# Fitting a minibinder to a chalcone isomerase domain

A methionine, with its flexible, sulfur-bearing side chain, sits among leucine and isoleucine side chains on a helical face of the target, bordered by charged residues. The target is a chalcone isomerase domain-containing protein from Burkholderiales, and the binder is an 88-residue minibinder that meets it with its second and fourth helices.

Target sequence: MKIPSLLQLMLATALLAATGISGAATAFEKTTALAGSTLVMNGSGTRYKAIFKVYDMAMYLPATARTPEAVLALPGPKRLSFVAQRKVTGTDLGLAFMRGLKDNNPPELMRKHIPATSRLIEIFSGKSFVDEGHTFAMEFVPGKGTQFFIQGEAQGQPIDDVEFFQMILRIWLGNDPVDMRLKEGLLGG

Starting binder: DDDDEDELVEEIIELIEEIDENEDNTEEKQQKLIKLLEKLAKAGNEEALERIMKAADKIGPDNPFAQIFKFLLELFLDDIEEKKKKKK

In silico complex, binder last:
Amino acid sequence: MKIPSLLQLMLATALLAATGISGAATAFEKTTALAGSTLVMNGSGTRYKAIFKVYDMAMYLPATARTPEAVLALPGPKRLSFVAQRKVTGTDLGLAFMRGLKDNNPPELMRKHIPATSRLIEIFSGKSFVDEGHTFAMEFVPGKGTQFFIQGEAQGQPIDDVEFFQMILRIWLGNDPVDMRLKEGLLGG
Amino acid sequence: DDDDEDELVEEIIELIEEIDENEDNTEEKQQKLIKLLEKLAKAGNEEALERIMKAADKIGPDNPFAQIFKFLLELFLDDIEEKKKKKK
């Protein structure tokens, strides 16, 4: 118990630090580990709807990229981290992701990835809500796919492939991003 | 079969109406609705999906789940039409 309990305490502390202080707009960690790689925070920002903060977001990449094209072309694992800045229903999150996908991806790509899109929508619309200070994340690992997390818990199986994760990235980095200031922040400012 | 698909359509319409009327317990109903929709879409029954679209259109435009559900319906209908073009 002593050694496992100490390790468990250290892991729990690290998780709390990685998620930040609940309900606060704390700085995201400068780096994170994924699939044996160290990812660096490429940028961060806040999603607003009118004057109200909805969530804070950070994008973690294996190397710095300052354009949407560079991010989309960058090989390797990637992570999108979110901290809710208000209570948001799962249905509203699913709707926002759905609209972002449609607005930023051509119809043929949308048709190709209907099963993945349904899974993404089901994951979020199946939750009653995400509370202020709660976290969610999307982790892409080459060869494995995109894994979604809510409060650190994996949501179903990873969704293959890199093309679908690129569609997801375009929600924030595409030509019609959900928030232009957030896009600029994610790209390093 | 046609009878099974008609039963699925009626079940879907009932779920749409339940979700529209009561937001409590909607998570399970929403997940079930999406699964039933995928089952119908796999069967390729465009007419059944169009009937469901008409039912969903009766829900107000501000209902977020109705917007999600209509979006999925549109994707499945578009996919069925594109598959018909490939067979010709």
């Amino acid at each position: 118990m002593k050694i496992p309990s100490l390790l468990q305490l250290m892991l729990a502390t690290a998780l709390l630090a990685a998620t930040g202080i609940s309900g606060a707009a704390t700085a995201f960690e400068k780096t994170t580990a994924l699939a044996g790689s160290t990812l660096v925070m490429n940028g961060s920002g806040t999603r607003y709807k009118a004057i109200f903060k909805v969530y804070d977001m950070a994008m973690y990449l294996p190397a710095t990229a300052r354009t949407p094209e560079a991010v989309l072309a960058l090989p390797g694992p990637k992570r999108l981290s979110f901290v809710a800045q208000r209570k948001v229903t799962g249905t509203d999150l699913g709707l926002a992701f759905m609209r972002g996908l449609k607005d930023n991806n051509p119809p043929e790509l949308m048709r190709k990835h209907i099963p993945a899109t349904s899974r993404l929508i089901e994951i979020f619309s199946g939750k009653s809500f995400v509370d202020e200070g709660h976290t969610f994340a999307m982790e892409f690992v080459p060869g494995k796919g995109t894994q979604f997390f809510i409060q650190g818990e994996a949501q179903g199986q990873p969704i293959d492939d890199v093309e679908f994760f690129q569609m997801i990235l375009r929600i924030w980095l595409g030509n019609d991003p959900v928030d232009m200031r957030l896009k600029e922040g994610l790209l390093g400012g | 079969d046609d009878d099974d698909e008609d039963e699925l359509v009626e079940e879907i319409i009932e779920l749409i109406e339940e979700i529209d009327e009561n937001e409590d317990n909607t998570e399970e109903k929403q997940q079930k609705l999406i699964k039933l929709l995928e089952k119908l879409a796999k069967a390729g029954n465009e007419e059944a999906l169009e009937r469901i679209m008409k039912a969903a259109d009766k829900i107000g435009p501000d209902n977020p789940f109705a917007q999600i559900f209509k979006f999925l319906l549109e994707l499945f209908l578009d996919d069925i039409e594109e598959k018909k073009k490939k067979k010709k």

Nothing here is measured: every structure and every effect on binding is a model's prediction. Each trial makes several edits to the binder and is compared with the reference, the best design up to that point.

## The second helix and the end of the fourth

What follows from changing glutamine 31 to glutamate, lysine 35 to glycine and aspartate 79 to glutamate? Gln31 rests against the target's Glu122, which Lys35 grazes, and Asp79 lies on the target's Ile114. Predicted binding is far weaker. The model cannot place this variant reliably, but a new negative charge facing Glu122 and a helix-loosening glycine are plausible causes.

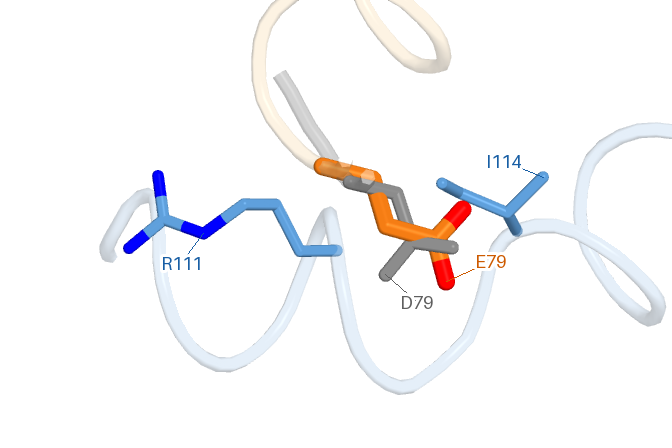
Aspartate 79 to glutamate near the target's Arg111 and Ile114, with the old side chain gray, the new one orange and target residues blue. The close-ups each come from a single predicted structure, whose polar contacts are dashed; some don't hold up in repeat predictions, and the text doesn't count them.

How does the binder take glutamine 30 to isoleucine, leucine 72 to tryptophan and glutamate 82 to arginine? On the target, Gln30 brushes Thr91 and Ser125, Leu72 sits against Ser118 and Ile121, and Glu82 meets Arg111. The edits are expected to hurt badly. No dependable pose emerges; tryptophan may be too bulky, and the new arginine may repel Arg111.

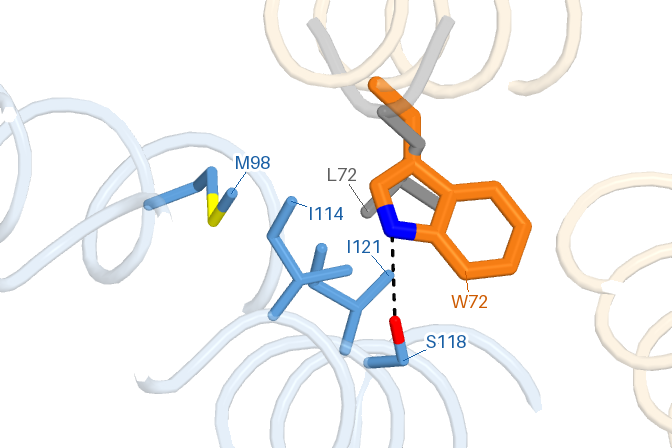
Leucine 72 to tryptophan, with the target's Met98, Ile114, Ser118 and Ile121.

What about asparagine 25 to glutamate, glutamate 27 to proline and glutamine 31 to valine? Asn25, in a loop, has no lasting target contact, while Glu27 touches the target's Gly126 and Lys127 and Gln31 its Glu122. The variant is superior by the score and becomes the reference. Pro27 extends its contact to the target's Ser128, Val31 stays on Glu122, and Glu25 has no steady partner. Proline may steady the start of the helix, though no edit can be credited alone.

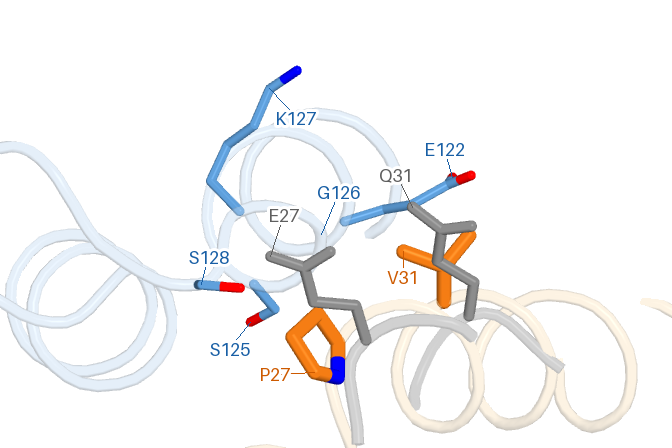
Glutamate 27 to proline and glutamine 31 to valine, beside the target's Glu122, Gly126, Lys127 and Ser128.

What comes of asparagine 22 to alanine, glutamine 30 to leucine and lysine 35 to arginine? Asn22 has no steady target contact; in this reference Gln30 hydrogen-bonds to the target's Thr91 and Lys35 forms a salt bridge with its Glu122. Predicted binding is about the same, so the reference stays. Leu30 loses the hydrogen bond, and Arg35 keeps the bridge but approaches the target's like-charged Arg119. The effects may be small or may cancel.

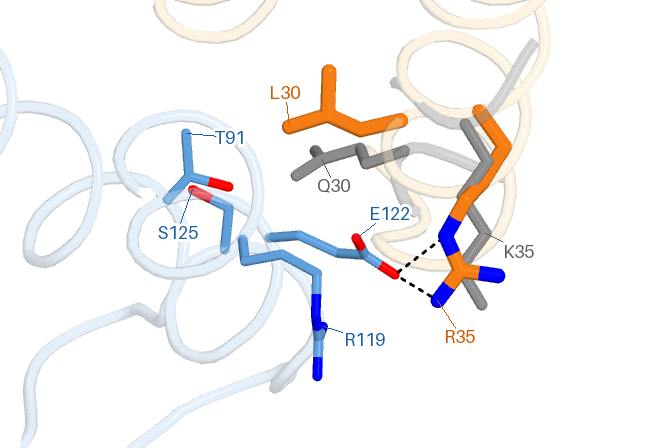
Lysine 35 to arginine and glutamine 30 to leucine, with the target's Thr91, Arg119, Glu122 and Ser125.

And if glutamine 30 to leucine comes with aspartate 78 to glutamate and aspartate 79 to threonine? Gln30 bonds to the target's Thr91, Asp78 pairs with its Arg111, and Asp79 lies on its Ile114. This variant is far inferior by the score. Glu78 keeps the salt bridge, but Thr79 hardly reaches the target. Since Leu30 is tolerated in the previous trial, suspicion falls on the other two edits, although the contacts do not explain so large a drop.

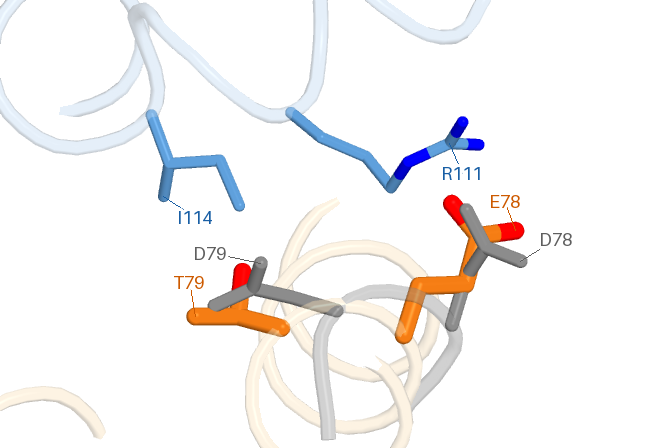
Aspartate 78 to glutamate and aspartate 79 to threonine, opposite the target's Arg111 and Ile114.

## Around the target's Ile114 and Ile121

What is the effect of aspartate 20 to asparagine, alanine 56 to leucine and phenylalanine 76 to tyrosine? Only Phe76 holds a steady target contact, with Ile114. The set is expected to help and is carried forward. Tyr76 stays on Ile114, and the binder's Ile34 and Asp79 gain contact with the target's Ile121 and Arg111, respectively. The added hydroxyl may suit a partly exposed position, or the two edits away from the interface may improve the binder's fold.

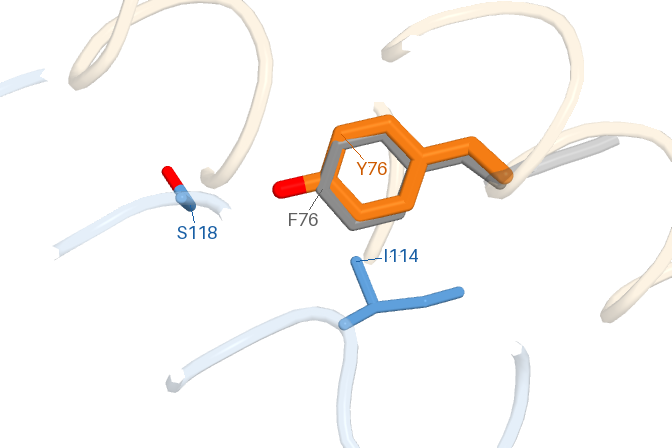
Phenylalanine 76 to tyrosine, with the target's Ile114 and Ser118.

How do glutamine 30 to glutamate, isoleucine 68 to threonine and leucine 75 to glutamine fare? On the target, Gln30 hydrogen-bonds to Thr91 and Ser125, Ile68 nestles among Gly94, Leu95, Met98 and Ile121, and Leu75 covers Met110 and Ile114. Predicted binding is much weaker, and the variant's placement is uncertain. Polar groups at 68 and 75 probably give up water without finding partners on this hydrophobic surface.

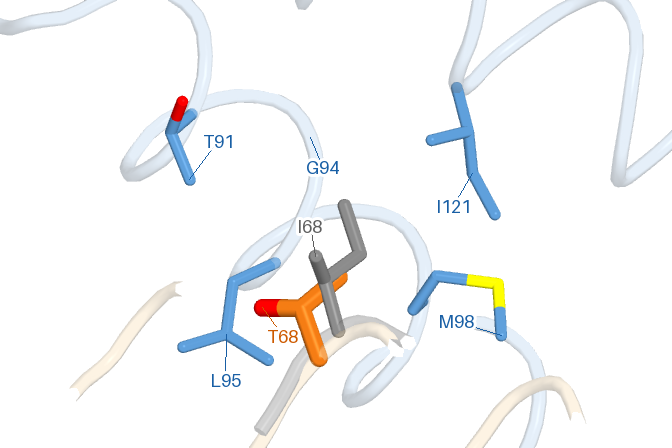
Isoleucine 68 to threonine, laid onto the earlier design's pose, with the target's Gly94, Leu95, Met98 and Ile121.

What happens with valine 31 to leucine, isoleucine 34 to valine and leucine 75 to valine? Val31 touches the target's Glu122, Ile34 its Ile121 and Glu122, and Leu75 its Met110 and Ile114. The edits are expected to hurt greatly. Every new side chain keeps the same partners, so the contacts offer no explanation. The shorter valines may fill their spaces less well, and valine favors a helix less than leucine does.

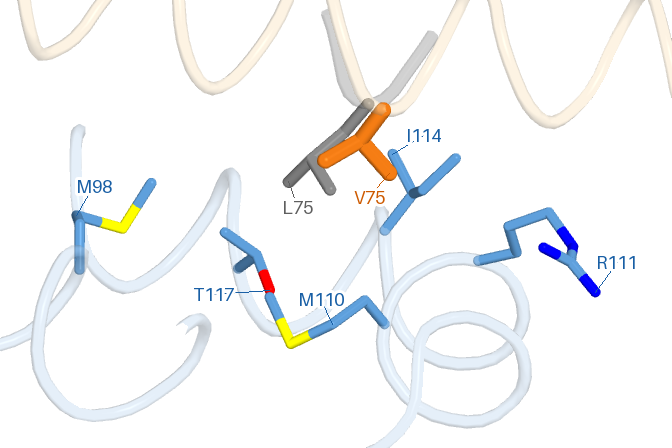
Leucine 75 to valine, among the target's Met98, Met110, Arg111 and Ile114.

Where do isoleucine 34 to asparagine, glutamine 67 to tryptophan and glutamate 82 to tyrosine lead? On the target, Ile34 lies against Ile121 and Glu122, Gln67 touches Leu95 and hydrogen-bonds to Arg99, and Glu82 meets Arg111. The result is inferior by the score. Asn34 leaves Ile121 and hydrogen-bonds to the target's Ser118 and Glu122, Trp67 touches Arg99 without the bond, and Tyr82 stays on Arg111 without a charge. The new hydrogen bonds apparently do not repay these losses.

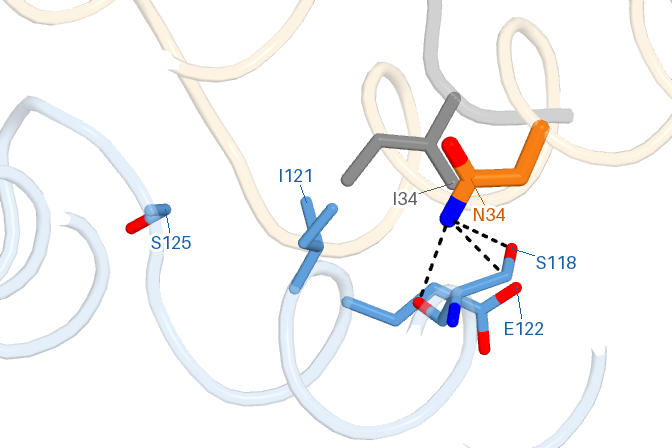
Isoleucine 34 to asparagine, with the target's Ser118, Ile121, Glu122 and Ser125.

What of glutamate 25 to glutamine, leucine 75 to isoleucine and glutamate 82 to alanine? In this reference Glu25 hydrogen-bonds to the target's Thr91, Leu75 covers its Met110 and Ile114, and Glu82 meets its Arg111. Predicted binding is weaker. Gln25 loses its bond, while Ile75 and Ala82 keep their neighbors. Isoleucine branches close to the backbone, as valine does, and may fit poorly here, but the two lost negative charges could also be responsible.

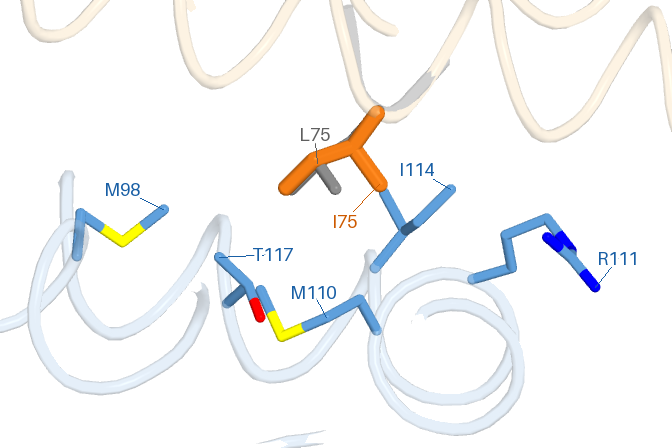
Leucine 75 to isoleucine, among the target's Met98, Met110, Arg111 and Ile114.

## Along the target's Leu95, Met98, Arg99 and Lys102

How does the design respond to glutamine 67 to leucine, glutamate 74 to tyrosine and tyrosine 76 to serine? Gln67 touches the target's Leu95 and bonds to its Arg99, Glu74 forms a salt bridge with its Lys102, and Tyr76 rests on its Ile114. By the score, the variant is greatly inferior. The model finds no trustworthy arrangement, perhaps because two polar links and an aromatic contact are removed together.

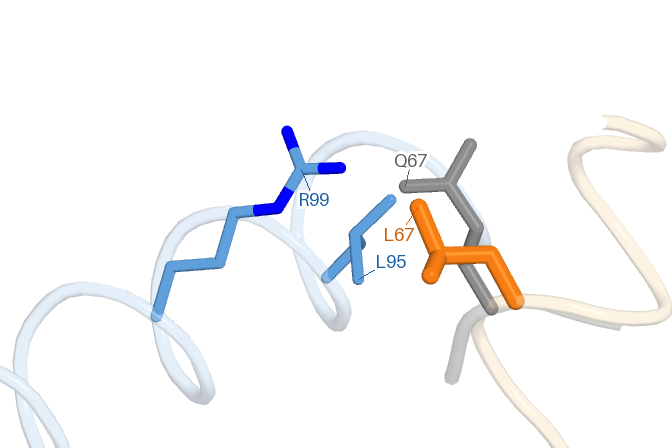
Glutamine 67 to leucine, laid onto the earlier design's pose, with the target's Leu95 and Arg99.

What results from phenylalanine 71 to tyrosine, aspartate 79 to isoleucine and glutamate 82 to lysine? On the target, Phe71 lies across Leu95, Met98 and Arg99, Asp79 touches Arg111 and Ile114, and Glu82 touches Arg111. The combination is expected to hurt. Tyr71 also reaches the target's Lys102 and Ile79 keeps the old partners, but Lys82 puts a positive charge beside Arg111. Repulsion there is a likely contributor.

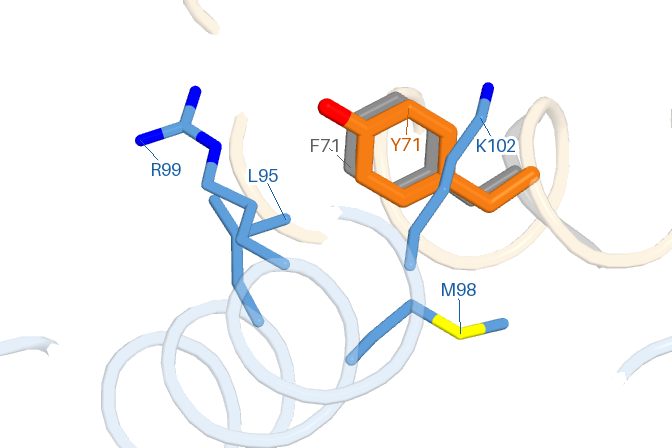
Phenylalanine 71 to tyrosine, with the target's Leu95, Met98, Arg99 and Lys102.

What if the edits are phenylalanine 65 to leucine, phenylalanine 71 to leucine and aspartate 79 to leucine? Phe65 skims the target's Thr91, Phe71 spans its Leu95, Met98 and Arg99, and Asp79 meets its Arg111 and Ile114. The score is essentially level, and the reference is kept. Leu65 settles against Thr91, Leu71 touches the target's Met98 and Lys102, and Leu79 keeps the old partners. Neither the ring at 71 nor the charge at 79 seems indispensable.

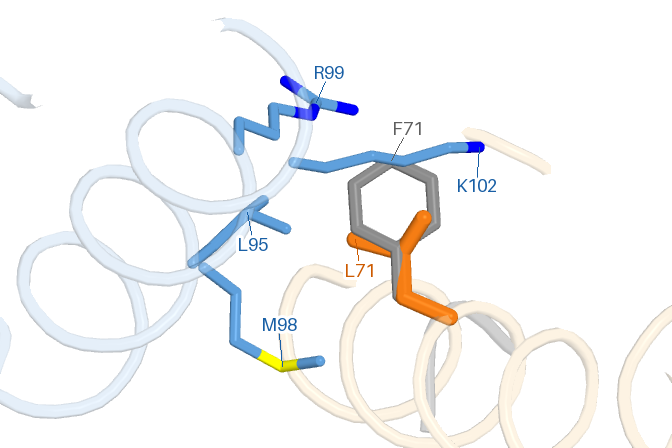
Phenylalanine 71 to leucine, with the target's Leu95, Met98, Arg99 and Lys102.

What do lysine 35 to arginine, aspartate 57 to asparagine and phenylalanine 71 to aspartate bring? Lys35 only grazes the target's Glu122 here, Asp57 has no steady target contact, and Phe71 spans the target's Leu95, Met98 and Arg99. Predicted binding is stronger, making this the reference. Asp71 forms salt bridges with the target's Arg99 and Lys102 while still touching Met98, and Arg35 pairs with Glu122 despite nearby Arg119. Matching the positive charges around 71 probably contributes, though that edit is never tested alone.

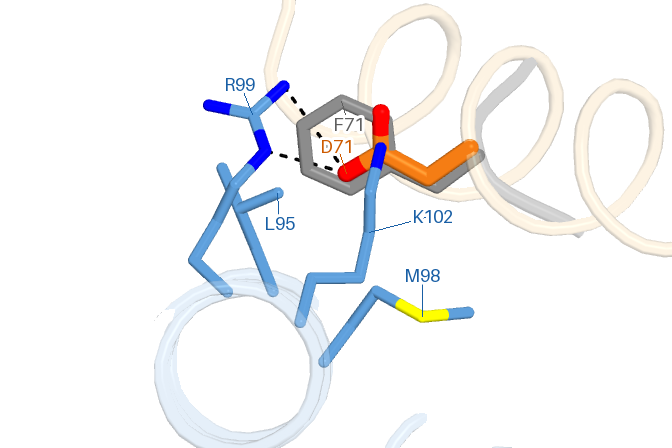
Phenylalanine 71 to aspartate, with the target's Leu95, Met98, Arg99 and Lys102.

What is the outcome of glutamine 30 to leucine, proline 64 to threonine and leucine 72 to phenylalanine? On the target, Gln30 bonds to Thr91, Pro64 brushes Thr91, Asp92 and Leu95, and Leu72 now rests on Met98. The edits are expected to hurt. Leu30 loses the bond, Thr64 presses on Thr91 and Leu95, and Phe72 adds the target's Thr117, Ser118 and Ile121. The ring may crowd this space, as tryptophan may have earlier, or losing proline may unsettle the helix.

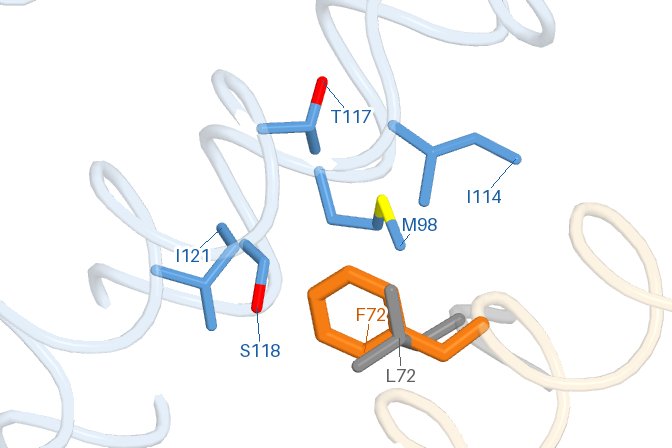
Leucine 72 to phenylalanine, among the target's Met98, Thr117, Ser118 and Ile121.

## What this target wants

The best design is the one that introduces Asp71. It also carries Asn20, Glu25, Pro27, Val31, Arg35, Leu56, Asn57 and Tyr76. Its interface is confidently modelled, and it is far superior to the start by the score.

Final binder: DDDDEDELVEEIIELIEEINENEDETPEKQVKLIRLLEKLAKAGNEEALERIMKALNKIGPDNPFAQIFKDLLELYLDDIEEKKKKKK

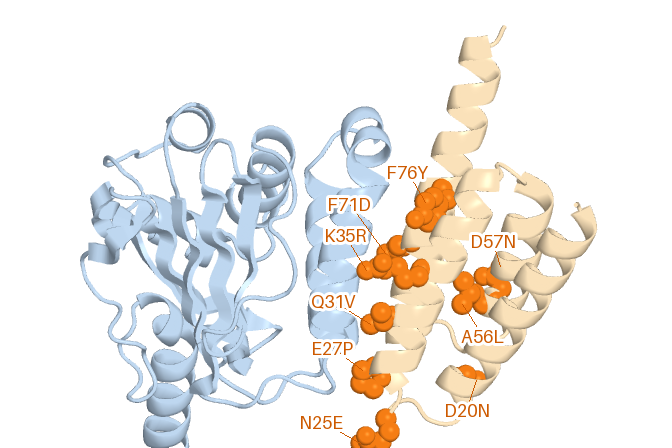
The final complex, with the target pale blue, the binder pale orange and side chains that differ from the start as orange spheres.

The predictions favor a hydrophobic center built from the binder's Ile34, Ile68, Leu72, Leu75 and Tyr76, covering the target's Leu95, Met98, Met110, Ile114 and Ile121. Around it they favor complementary polar groups: the binder's Gln67, Asp71 and Glu74 toward the target's Arg99 and Lys102, Asp78 and Glu82 toward its Arg111, and Arg35 and Glu38 toward its Glu122 and Arg119, respectively. At the edge, the binder's Pro27 fits against the target's loop and Val31 against Glu122.

Because edits come in groups, the cautions are inferences. The predictions argue against polar side chains at binder positions 34, 68 and 75, valine or isoleucine at 75, aromatic rings at 72, loss of the hydrogen bond at 67, and a positive charge at 82, facing the target's Arg111.